The surface covered by this nanobody lay on a translation elongation factor-like protein from Candidatus Peregrinibacteria. Its strands presented methionines, an isoleucine and prolines alongside lysine and arginine, while loops added an aspartate and both ends of the chain.

Target sequence: MMQRLIGKVVHYYDRIGVAIIDLKEPLHVGDMVMLKKGDRIMPQRIDSIEIEHASVPAAKAGDIVGVKVDNEVHEGTVVLPG

Starting nanobody: QVQLVESGGGLVQAGDSLRLSCAASGRSSDNYFMGWFRQALGKEREFVAVITRIGNKTYYTDSVKGRFTISRDNAKNTVYLQMNSLKPEDTAVYYCARIKKIYESGVPSESDVDYWGQGTQVTVSS

Predicted starting complex, target first:
Amino acid sequence: MMQRLIGKVVHYYDRIGVAIIDLKEPLHVGDMVMLKKGDRIMPQRIDSIEIEHASVPAAKAGDIVGVKVDNEVHEGTVVLPG
Amino acid sequence: QVQLVESGGGLVQAGDSLRLSCAASGRSSDNYFMGWFRQALGKEREFVAVITRIGNKTYYTDSVKGRFTISRDNAKNTVYLQMNSLKPEDTAVYYCARIKKIYESGVPSESDVDYWGQGTQVTVSS
Repeated sequence: MMQRLIGKVVHYYDRIGVAIIDLKEPLHVGDMVMLKKGDRIMPQRIDSIEIEHASVPAAKAGDIVGVKVDNEVHEGTVVLPG
Repeated sequence: QVQLVESGGGLVQAGDSLRLSCAASGRSSDNYFMGWFRQALGKEREFVAVITRIGNKTYYTDSVKGRFTISRDNAKNTVYLQMNSLKPEDTAVYYCARIKKIYESGVPSESDVDYWGQGTQVTVSS
């Protein structure tokens, strides 16, 4: 099954619930994505995107972004279209 | 808060079709993974089908594959279950559900559901 890879989680700050994601494709506030680790798939709405402590409405491939997530994630979690 | 209201159940004969509907309340973006479970008399509630928010993935329990189709209309905040070639063993109360997570290798269980509908009875006579 071929599926777009939006990005991968490279770090997670558990105190504030923020995932750091290395983007391979653009990401926009309001996007609905899926977070996949192994067999388990959870939905995630993108409510905010931060680059270098500034909120942005969108980010591009190659950006390293912070996203507040609903559930704890681990490094290697992949971000897929939801 | 989300409320889920099923409709479309009834009594039919084997081989007939029925279409169930699930009207969801609340914000449409909050109704991400939506699905159906069913419970036959004296049995545990079991997974039937689930659809992702944008509709790009659907999953079915093996016994309904090829006969049942789940779909959704996000503008109406409604999820559908088209049930074709119904069998007596499909007789159950059908519940709409919002599902917190899904698995590629397995089916969701009741613990993966955070909101249930009231249920609608489907009875299939031979």

All structures and binding effects came from a model's assessment of the interface, and none was measured. Residues are numbered sequentially along each chain, not by an antibody scheme.

## Trial 1: Positions 32, 52 and 101

The starting nanobody had no reliable placement on the target, and so no defined contacts. It received a mutation in each CDR: tyrosine 32 to valine, threonine 52 to isoleucine and lysine 101 to methionine. The set was predicted to improve binding and became the baseline. Val32 packed against target Met32 and Pro43, Ile52 grazed target Met34, and Met101 lay on target Arg40 and Met42. Nonpolar side chains plausibly suited this methionine-rich face, and removing the lysine may have avoided repulsion from Arg40, but no mutation was isolated.

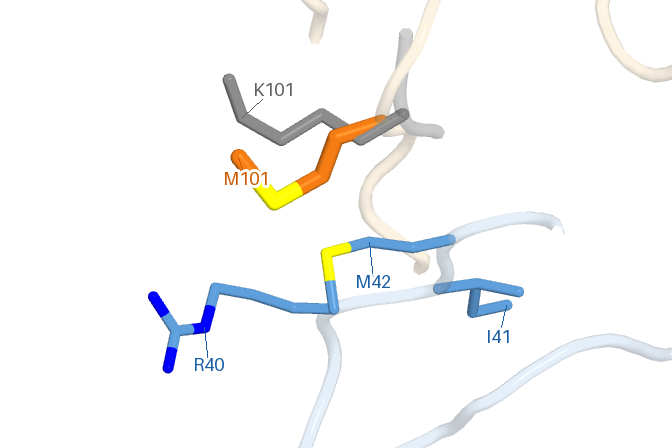
Lysine 101 to methionine beside target Arg40, Ile41 and Met42, with the old side chain gray, the new one orange and target residues blue. The close-ups each come from a single predicted structure, whose polar contacts are dashed; a bond that most other predictions lack is treated as absent in the text.

## Trial 2: Positions 33 and 102

The mutations were phenylalanine 33 to tryptophan and isoleucine 102 to proline. Phe33 had contacted target Met34, Ile41, Met42 and Pro43, while Ile102 shared a backbone hydrogen bond with Ile41. The variant scored far below the baseline and could not be placed reliably. Proline lacks the amide hydrogen used in backbone pairing, and tryptophan may have been too bulky.

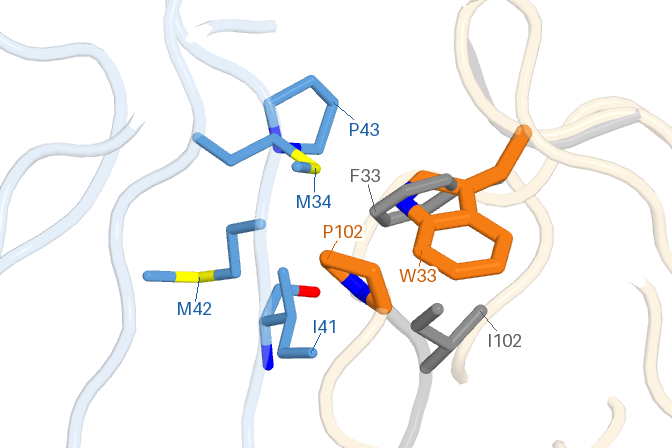
Phenylalanine 33 to tryptophan and isoleucine 102 to proline, overlaid on the earlier pose with target Met34, Ile41, Met42 and Pro43.

## Trial 3: Position 33

Phenylalanine 33 to leucine, made alone, replaced the ring on that same nonpolar patch. It was predicted to be beneficial and was kept. Leu33 touched only target Pro43, but binder Val32 now reached target Met34, and binder Arg53 and Ser105 gained hydrogen bonds to target Gly82 and Asp39, respectively. The smaller side chain probably let the surrounding loops settle closer.

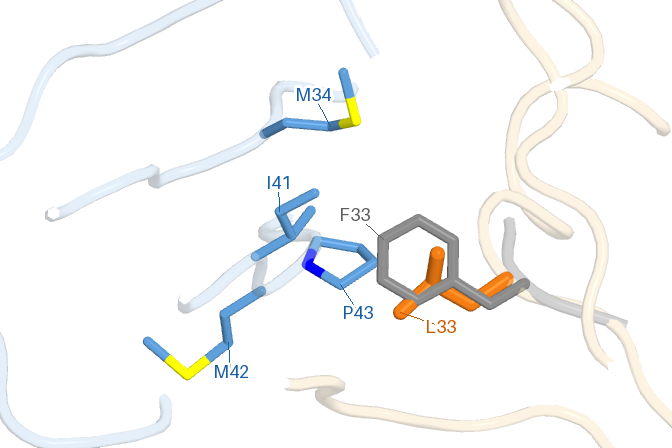
Phenylalanine 33 to leucine, with target Met34, Ile41, Met42 and Pro43.

## Trial 4: Positions 54 and 102

Isoleucine 54 to serine was paired with isoleucine 102 to methionine. Ile54 had rested on target Gly82, and Ile102 on its backbone partner, target Ile41. The pair scored far above the baseline and replaced it. Met102 preserved both interactions with Ile41, and Ser54 lightly touched target Gln3, Pro81 and Gly82. Binder Arg27 gained a hydrogen bond to the target's Gly30 backbone and Val32 reached target Gly82, although Arg53 lost its bond and Glu104 its packing on target Asp39. A small polar residue may have fitted the target's chain ends better, but either mutation could have been responsible.

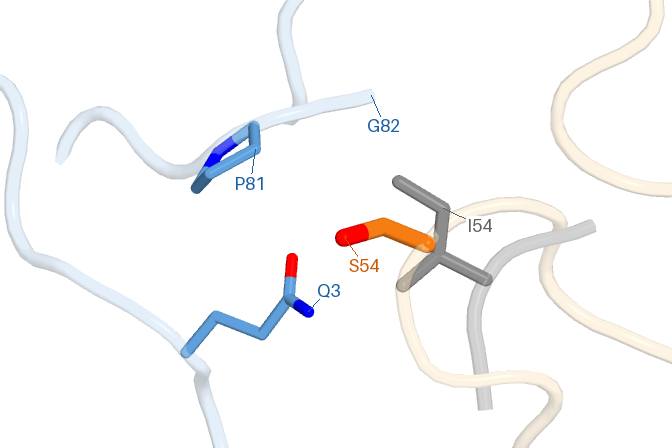
Isoleucine 54 to serine, with target Gln3, Pro81 and Gly82.

## Trial 5: Positions 29, 53 and 103

This trial combined serine 29 to tyrosine, arginine 53 to tryptophan and tyrosine 103 to threonine. Ser29 had grazed target Met32 and Arg53 target Gly82, while Tyr103 lay against target Asp39 and Arg40. Predicted binding was greatly impaired, and no dependable pose remained. Lost tyrosine packing or crowding by the new rings could explain it.

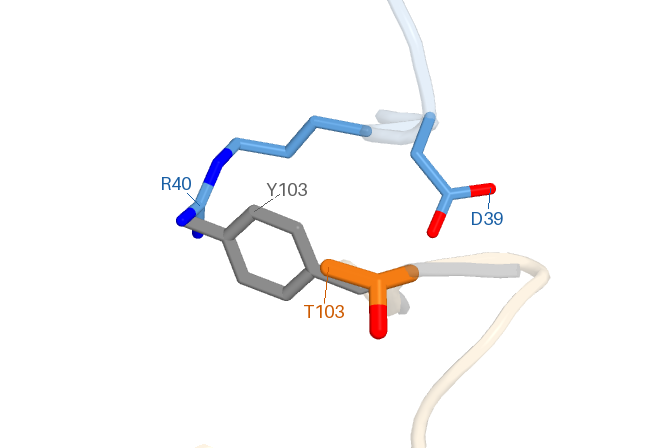
Tyrosine 103 to threonine, with target Asp39 and Arg40.

## Trial 6: Positions 27, 33 and 53

Next came arginine 27 to glutamine, leucine 33 to valine and arginine 53 to asparagine. Arg27 had bonded to target Gly30 near the like-charged Arg45, Leu33 had packed on target Pro43, and Arg53 had brushed target Gly82. The variant scored far below the baseline. Val33 and Asn53 made similar contacts, but Gln27 had no lasting partner. Losing the hydrogen bond may have outweighed any relief of repulsion, though the shorter valine could also have contributed.

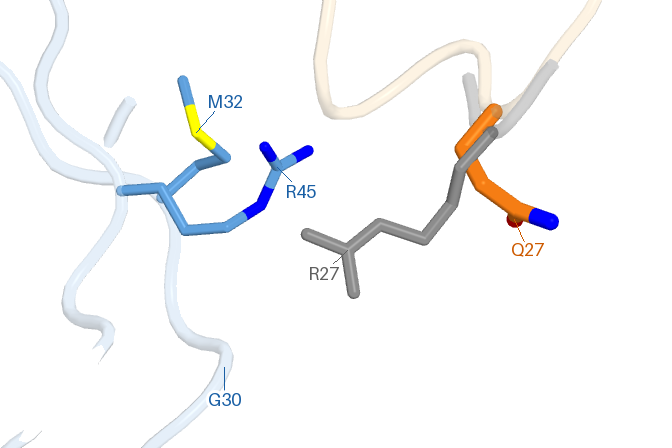
Arginine 27 to glutamine, with target Gly30, Met32 and Arg45.

## Trial 7: Positions 33, 103 and 104

Leucine 33 to methionine, tyrosine 103 to alanine and glutamate 104 to proline were tested together. Leu33 and Tyr103 had covered target Pro43, Asp39 and Arg40. Glu104 had formed a salt bridge with target Lys36, paired backbones with Asp39 and touched Ile41. The combination was predicted to be strongly deleterious, leaving the binder's position uncertain. Proline probably disrupted both polar interactions while alanine removed neighbouring packing.

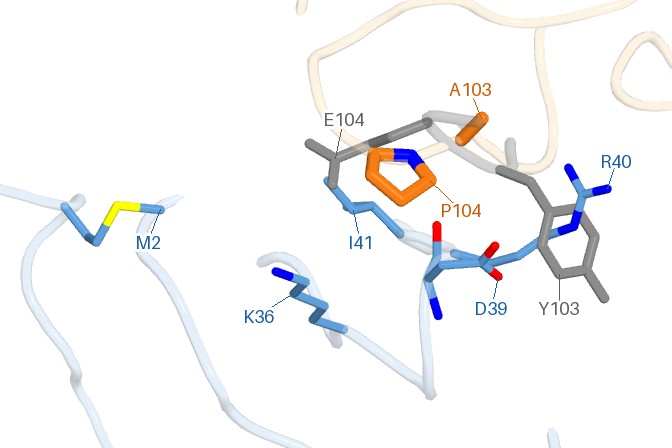
Glutamate 104 to proline and tyrosine 103 to alanine, with target Lys36, Asp39, Arg40 and Ile41.

## Trial 8: Positions 28 and 55

Serine 28 to threonine and glycine 55 to asparagine altered residues with no persistent target contact. The result scored above the baseline and was carried forward. Thr28 remained free, whereas Asn55 packed against and hydrogen-bonded to target Gln3. Binder Glu104 also regained its packing on target Asp39. The new amide contact was a plausible cause, though untested alone.

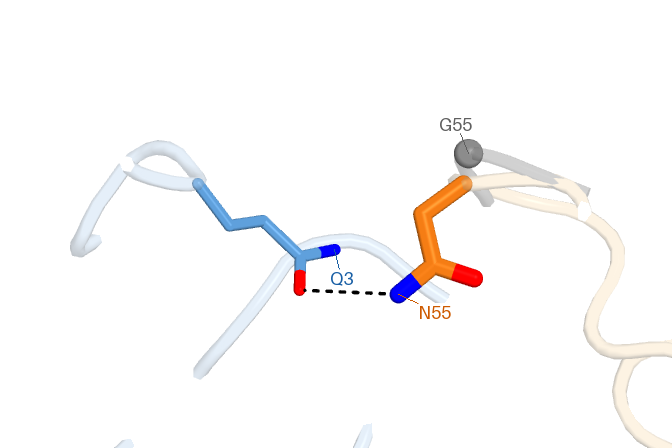
Glycine 55 to asparagine, with target Gln3.

## Trial 9: Position 57

Lysine 57 to serine changed a CDR2 residue outside the interface. It was predicted to be neutral and was not kept. Binder Arg27 gained packing on target Arg45, but Ser57 itself made no stable contact, which probably explained the indifference.

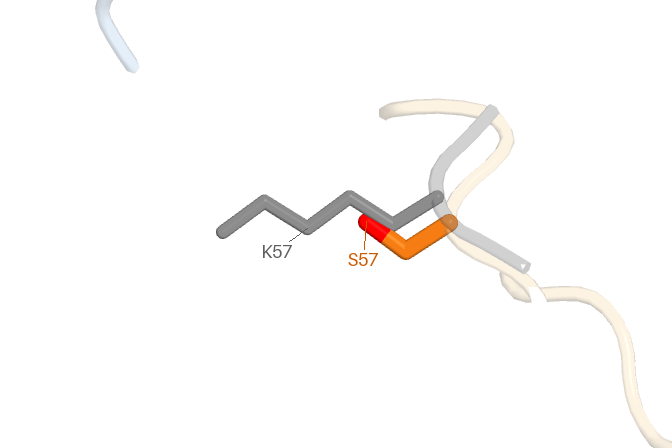
Lysine 57 to serine, with no target residue close enough to draw.

## Trial 10: Positions 30, 104 and 105

The mutations were aspartate 30 to isoleucine, glutamate 104 to histidine and serine 105 to tyrosine. The acids had formed salt bridges with target Arg45 and Lys36, respectively, and Ser105 had hydrogen-bonded to target Asp39. Scoring far below the baseline, the variant had no trustworthy pose. Removing both acids likely spoiled the charge match with this basic surface.

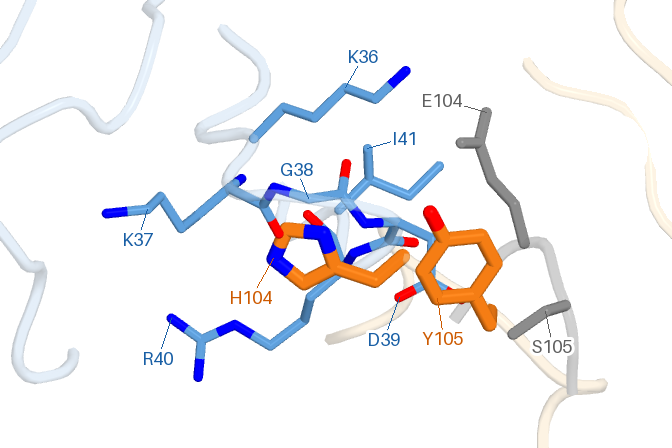
Glutamate 104 to histidine and serine 105 to tyrosine, overlaid on the earlier pose with target Lys36 through Ile41.

## Trial 11: Positions 33, 101 and 105

Leucine 33 to threonine, methionine 101 to glycine and serine 105 to asparagine changed the partners of target Pro43, of Arg40 and Met42, and of Asp39, respectively. They were predicted to impair binding severely, and the nanobody could no longer be placed with confidence. Lost nonpolar packing and a more flexible CDR3 were possible causes.

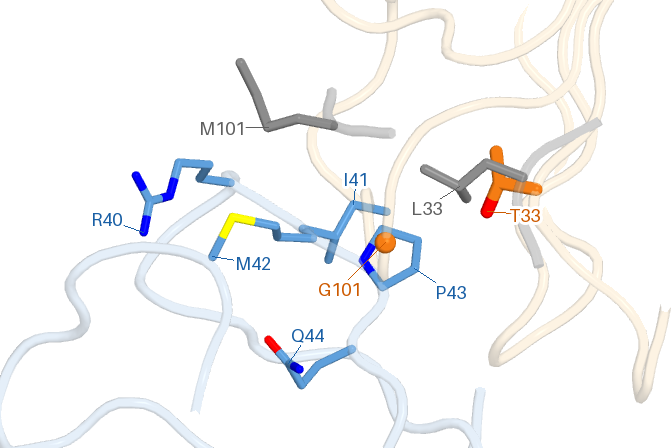
Methionine 101 to glycine and leucine 33 to threonine, overlaid on the earlier pose with target Arg40 through Gln44.

## Trial 12: Position 29

Serine 29 to valine altered a glancing contact with target Met32. It scored about level with the baseline, which stayed. Val29 touched Met32 just as lightly, apparently burying too little surface to matter.

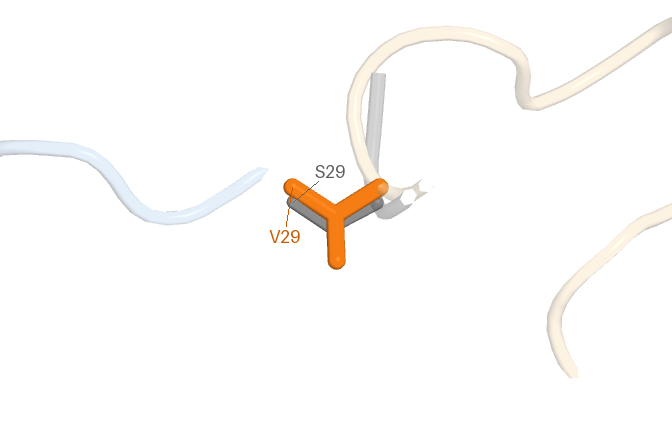
Serine 29 to valine, with no target residue close enough to draw.

## Trial 13: Position 29

Serine 29 to lysine put a long, charged side chain at the same spot beside target Met32. The predicted effect was neutral, and serine was retained. Lys29 hydrogen-bonded to the target's Gly30 backbone, and binder Arg27 packed on target Arg45. A bond at the rim may merely have replaced one to water.

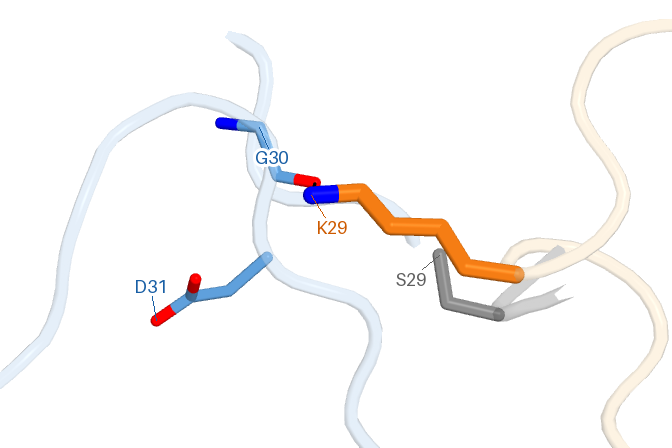
Serine 29 to lysine, with target Gly30 and Asp31.

## Trial 14: Positions 29, 33 and 103

Serine 29 to asparagine, leucine 33 to valine and tyrosine 103 to asparagine replaced residues touching target Met32, Pro43, and Asp39 with Arg40, respectively. The set was predicted to be deleterious. Asn29 grazed target Gly30 and Met32, and Val33 still met Pro43, but Asn103 hardly reached its partners and binder Asn55 lost its bond to target Gln3. Loss of the aromatic packing was a likely contributor.

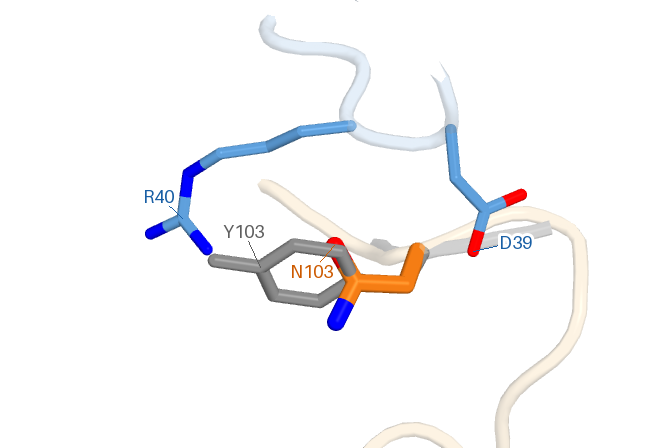
Tyrosine 103 to asparagine, with target Asp39 and Arg40.

## Trial 15: Positions 107, 108 and 110

Valine 107 to tyrosine, proline 108 to valine and glutamate 110 to proline changed a stretch of CDR3 without stable target contacts. They were predicted to improve binding and entered the baseline. The new residues also stayed off the target. Binder Glu104 gained packing on target Lys36, while Asn55 and Ser105 lost their hydrogen bonds to target Gln3 and Asp39. These contacts did not explain the gain, which may have involved loop shape.

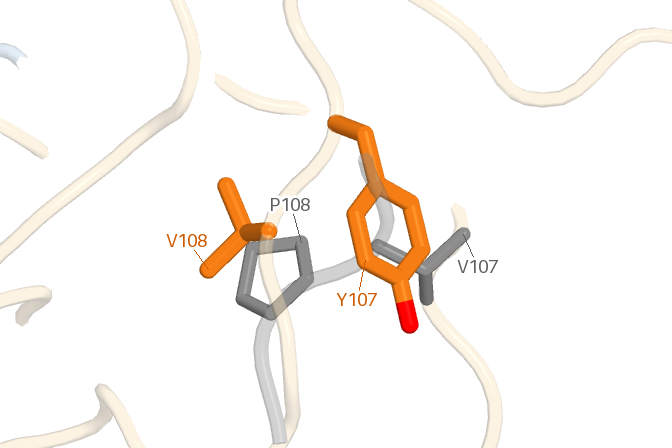
Valine 107 to tyrosine and proline 108 to valine, with no target residue close enough to draw.

## Trial 16: Positions 32 and 55

Valine 32 to tyrosine, a reversion, accompanied asparagine 55 to threonine. Val32 had nestled among target Met32, Met34, Pro43 and Gly82, and Asn55 against target Gln3. The variant scored far below the baseline, and the pose moved. Tyr32 contacted target Met32, Pro43 and Arg45, Thr55 only brushed target Gly82, and binder Ser54 lost its hold on target Pro81. The larger ring probably displaced the nanobody, a cost that a new salt bridge from binder Asp112 to target Arg40 did not offset.

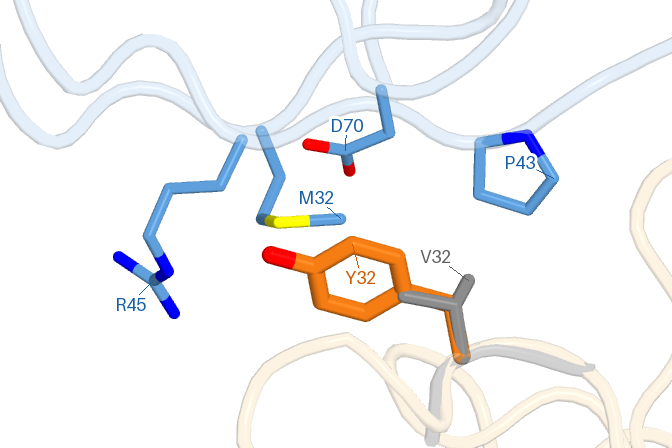
Valine 32 to tyrosine, with the old binder overlaid on the new pose beside target Met32, Pro43, Arg45 and Asp70.

## Trial 17: Position 29

Serine 29 to aspartate introduced an acid where serine had skimmed target Met32. It was predicted to be neutral and was not adopted. Asp29 formed a salt bridge with target Arg45, perhaps adding little because binder Asp30 already paired with that charge.

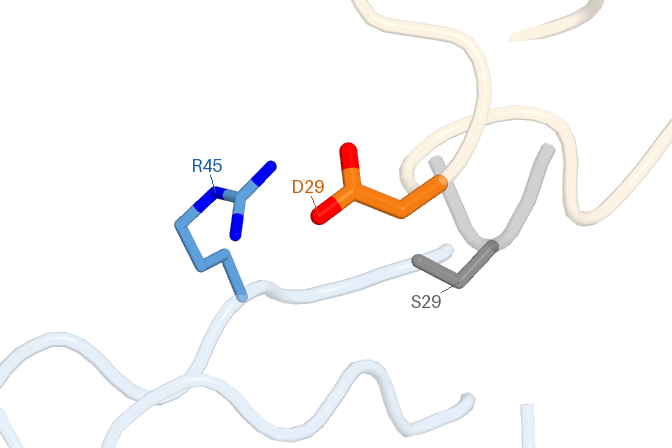
Serine 29 to aspartate, with target Arg45.

## What the predictions favored

The best design came from trial 15, accumulated the mutations of trials 1, 3, 4, 8 and 15, and scored far above the start with a confidently modelled interface.

Final nanobody: QVQLVESGGGLVQAGDSLRLSCAASGRTSDNVLMGWFRQALGKEREFVAVIIRSNNKTYYTDSVKGRFTISRDNAKNTVYLQMNSLKPEDTAVYYCARIKMMYESGYVSPSDVDYWGQGTQVTVSS

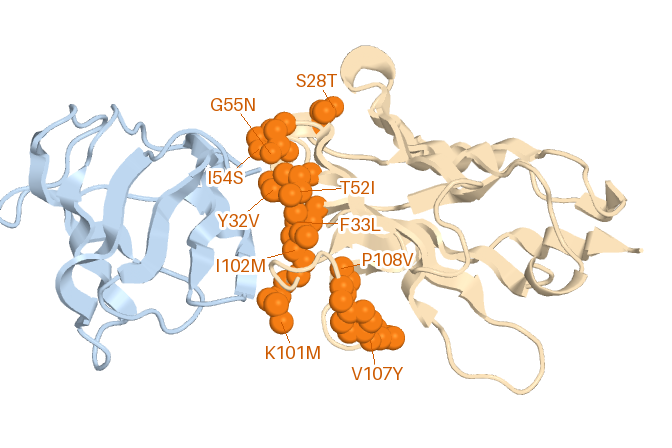
The final complex, with the target pale blue, the binder pale orange and side chains that differ from the start as orange spheres.

The predictions favored moderately sized nonpolar side chains over the target's Met32, Met34, Met42 and Pro43, supplied by binder Val32, Leu33, Ile52 and Met101. In CDR3, they favored backbone pairing from Met102 and Glu104 to target Ile41 and Asp39, with the Tyr103 ring against target Asp39 and Arg40. Acids at binder positions 30 and 104 matched target Arg45 and Lys36. In CDR2, Arg53 and the small, polar Ser54 bonded to the target backbone at Gly82 and Pro81, while Asn55 rested on target Gln3.

The predictions argued against aromatic bulk at binder positions 32 and 33, proline at 102 or 104, shortening 101 or 103, and removing Arg27 or the two acids. Of these, only the preference for leucine over phenylalanine at 33 was isolated. Positions 29 and 57 tolerated the single mutations tried, and extra polar contacts from position 29 brought no predicted benefit.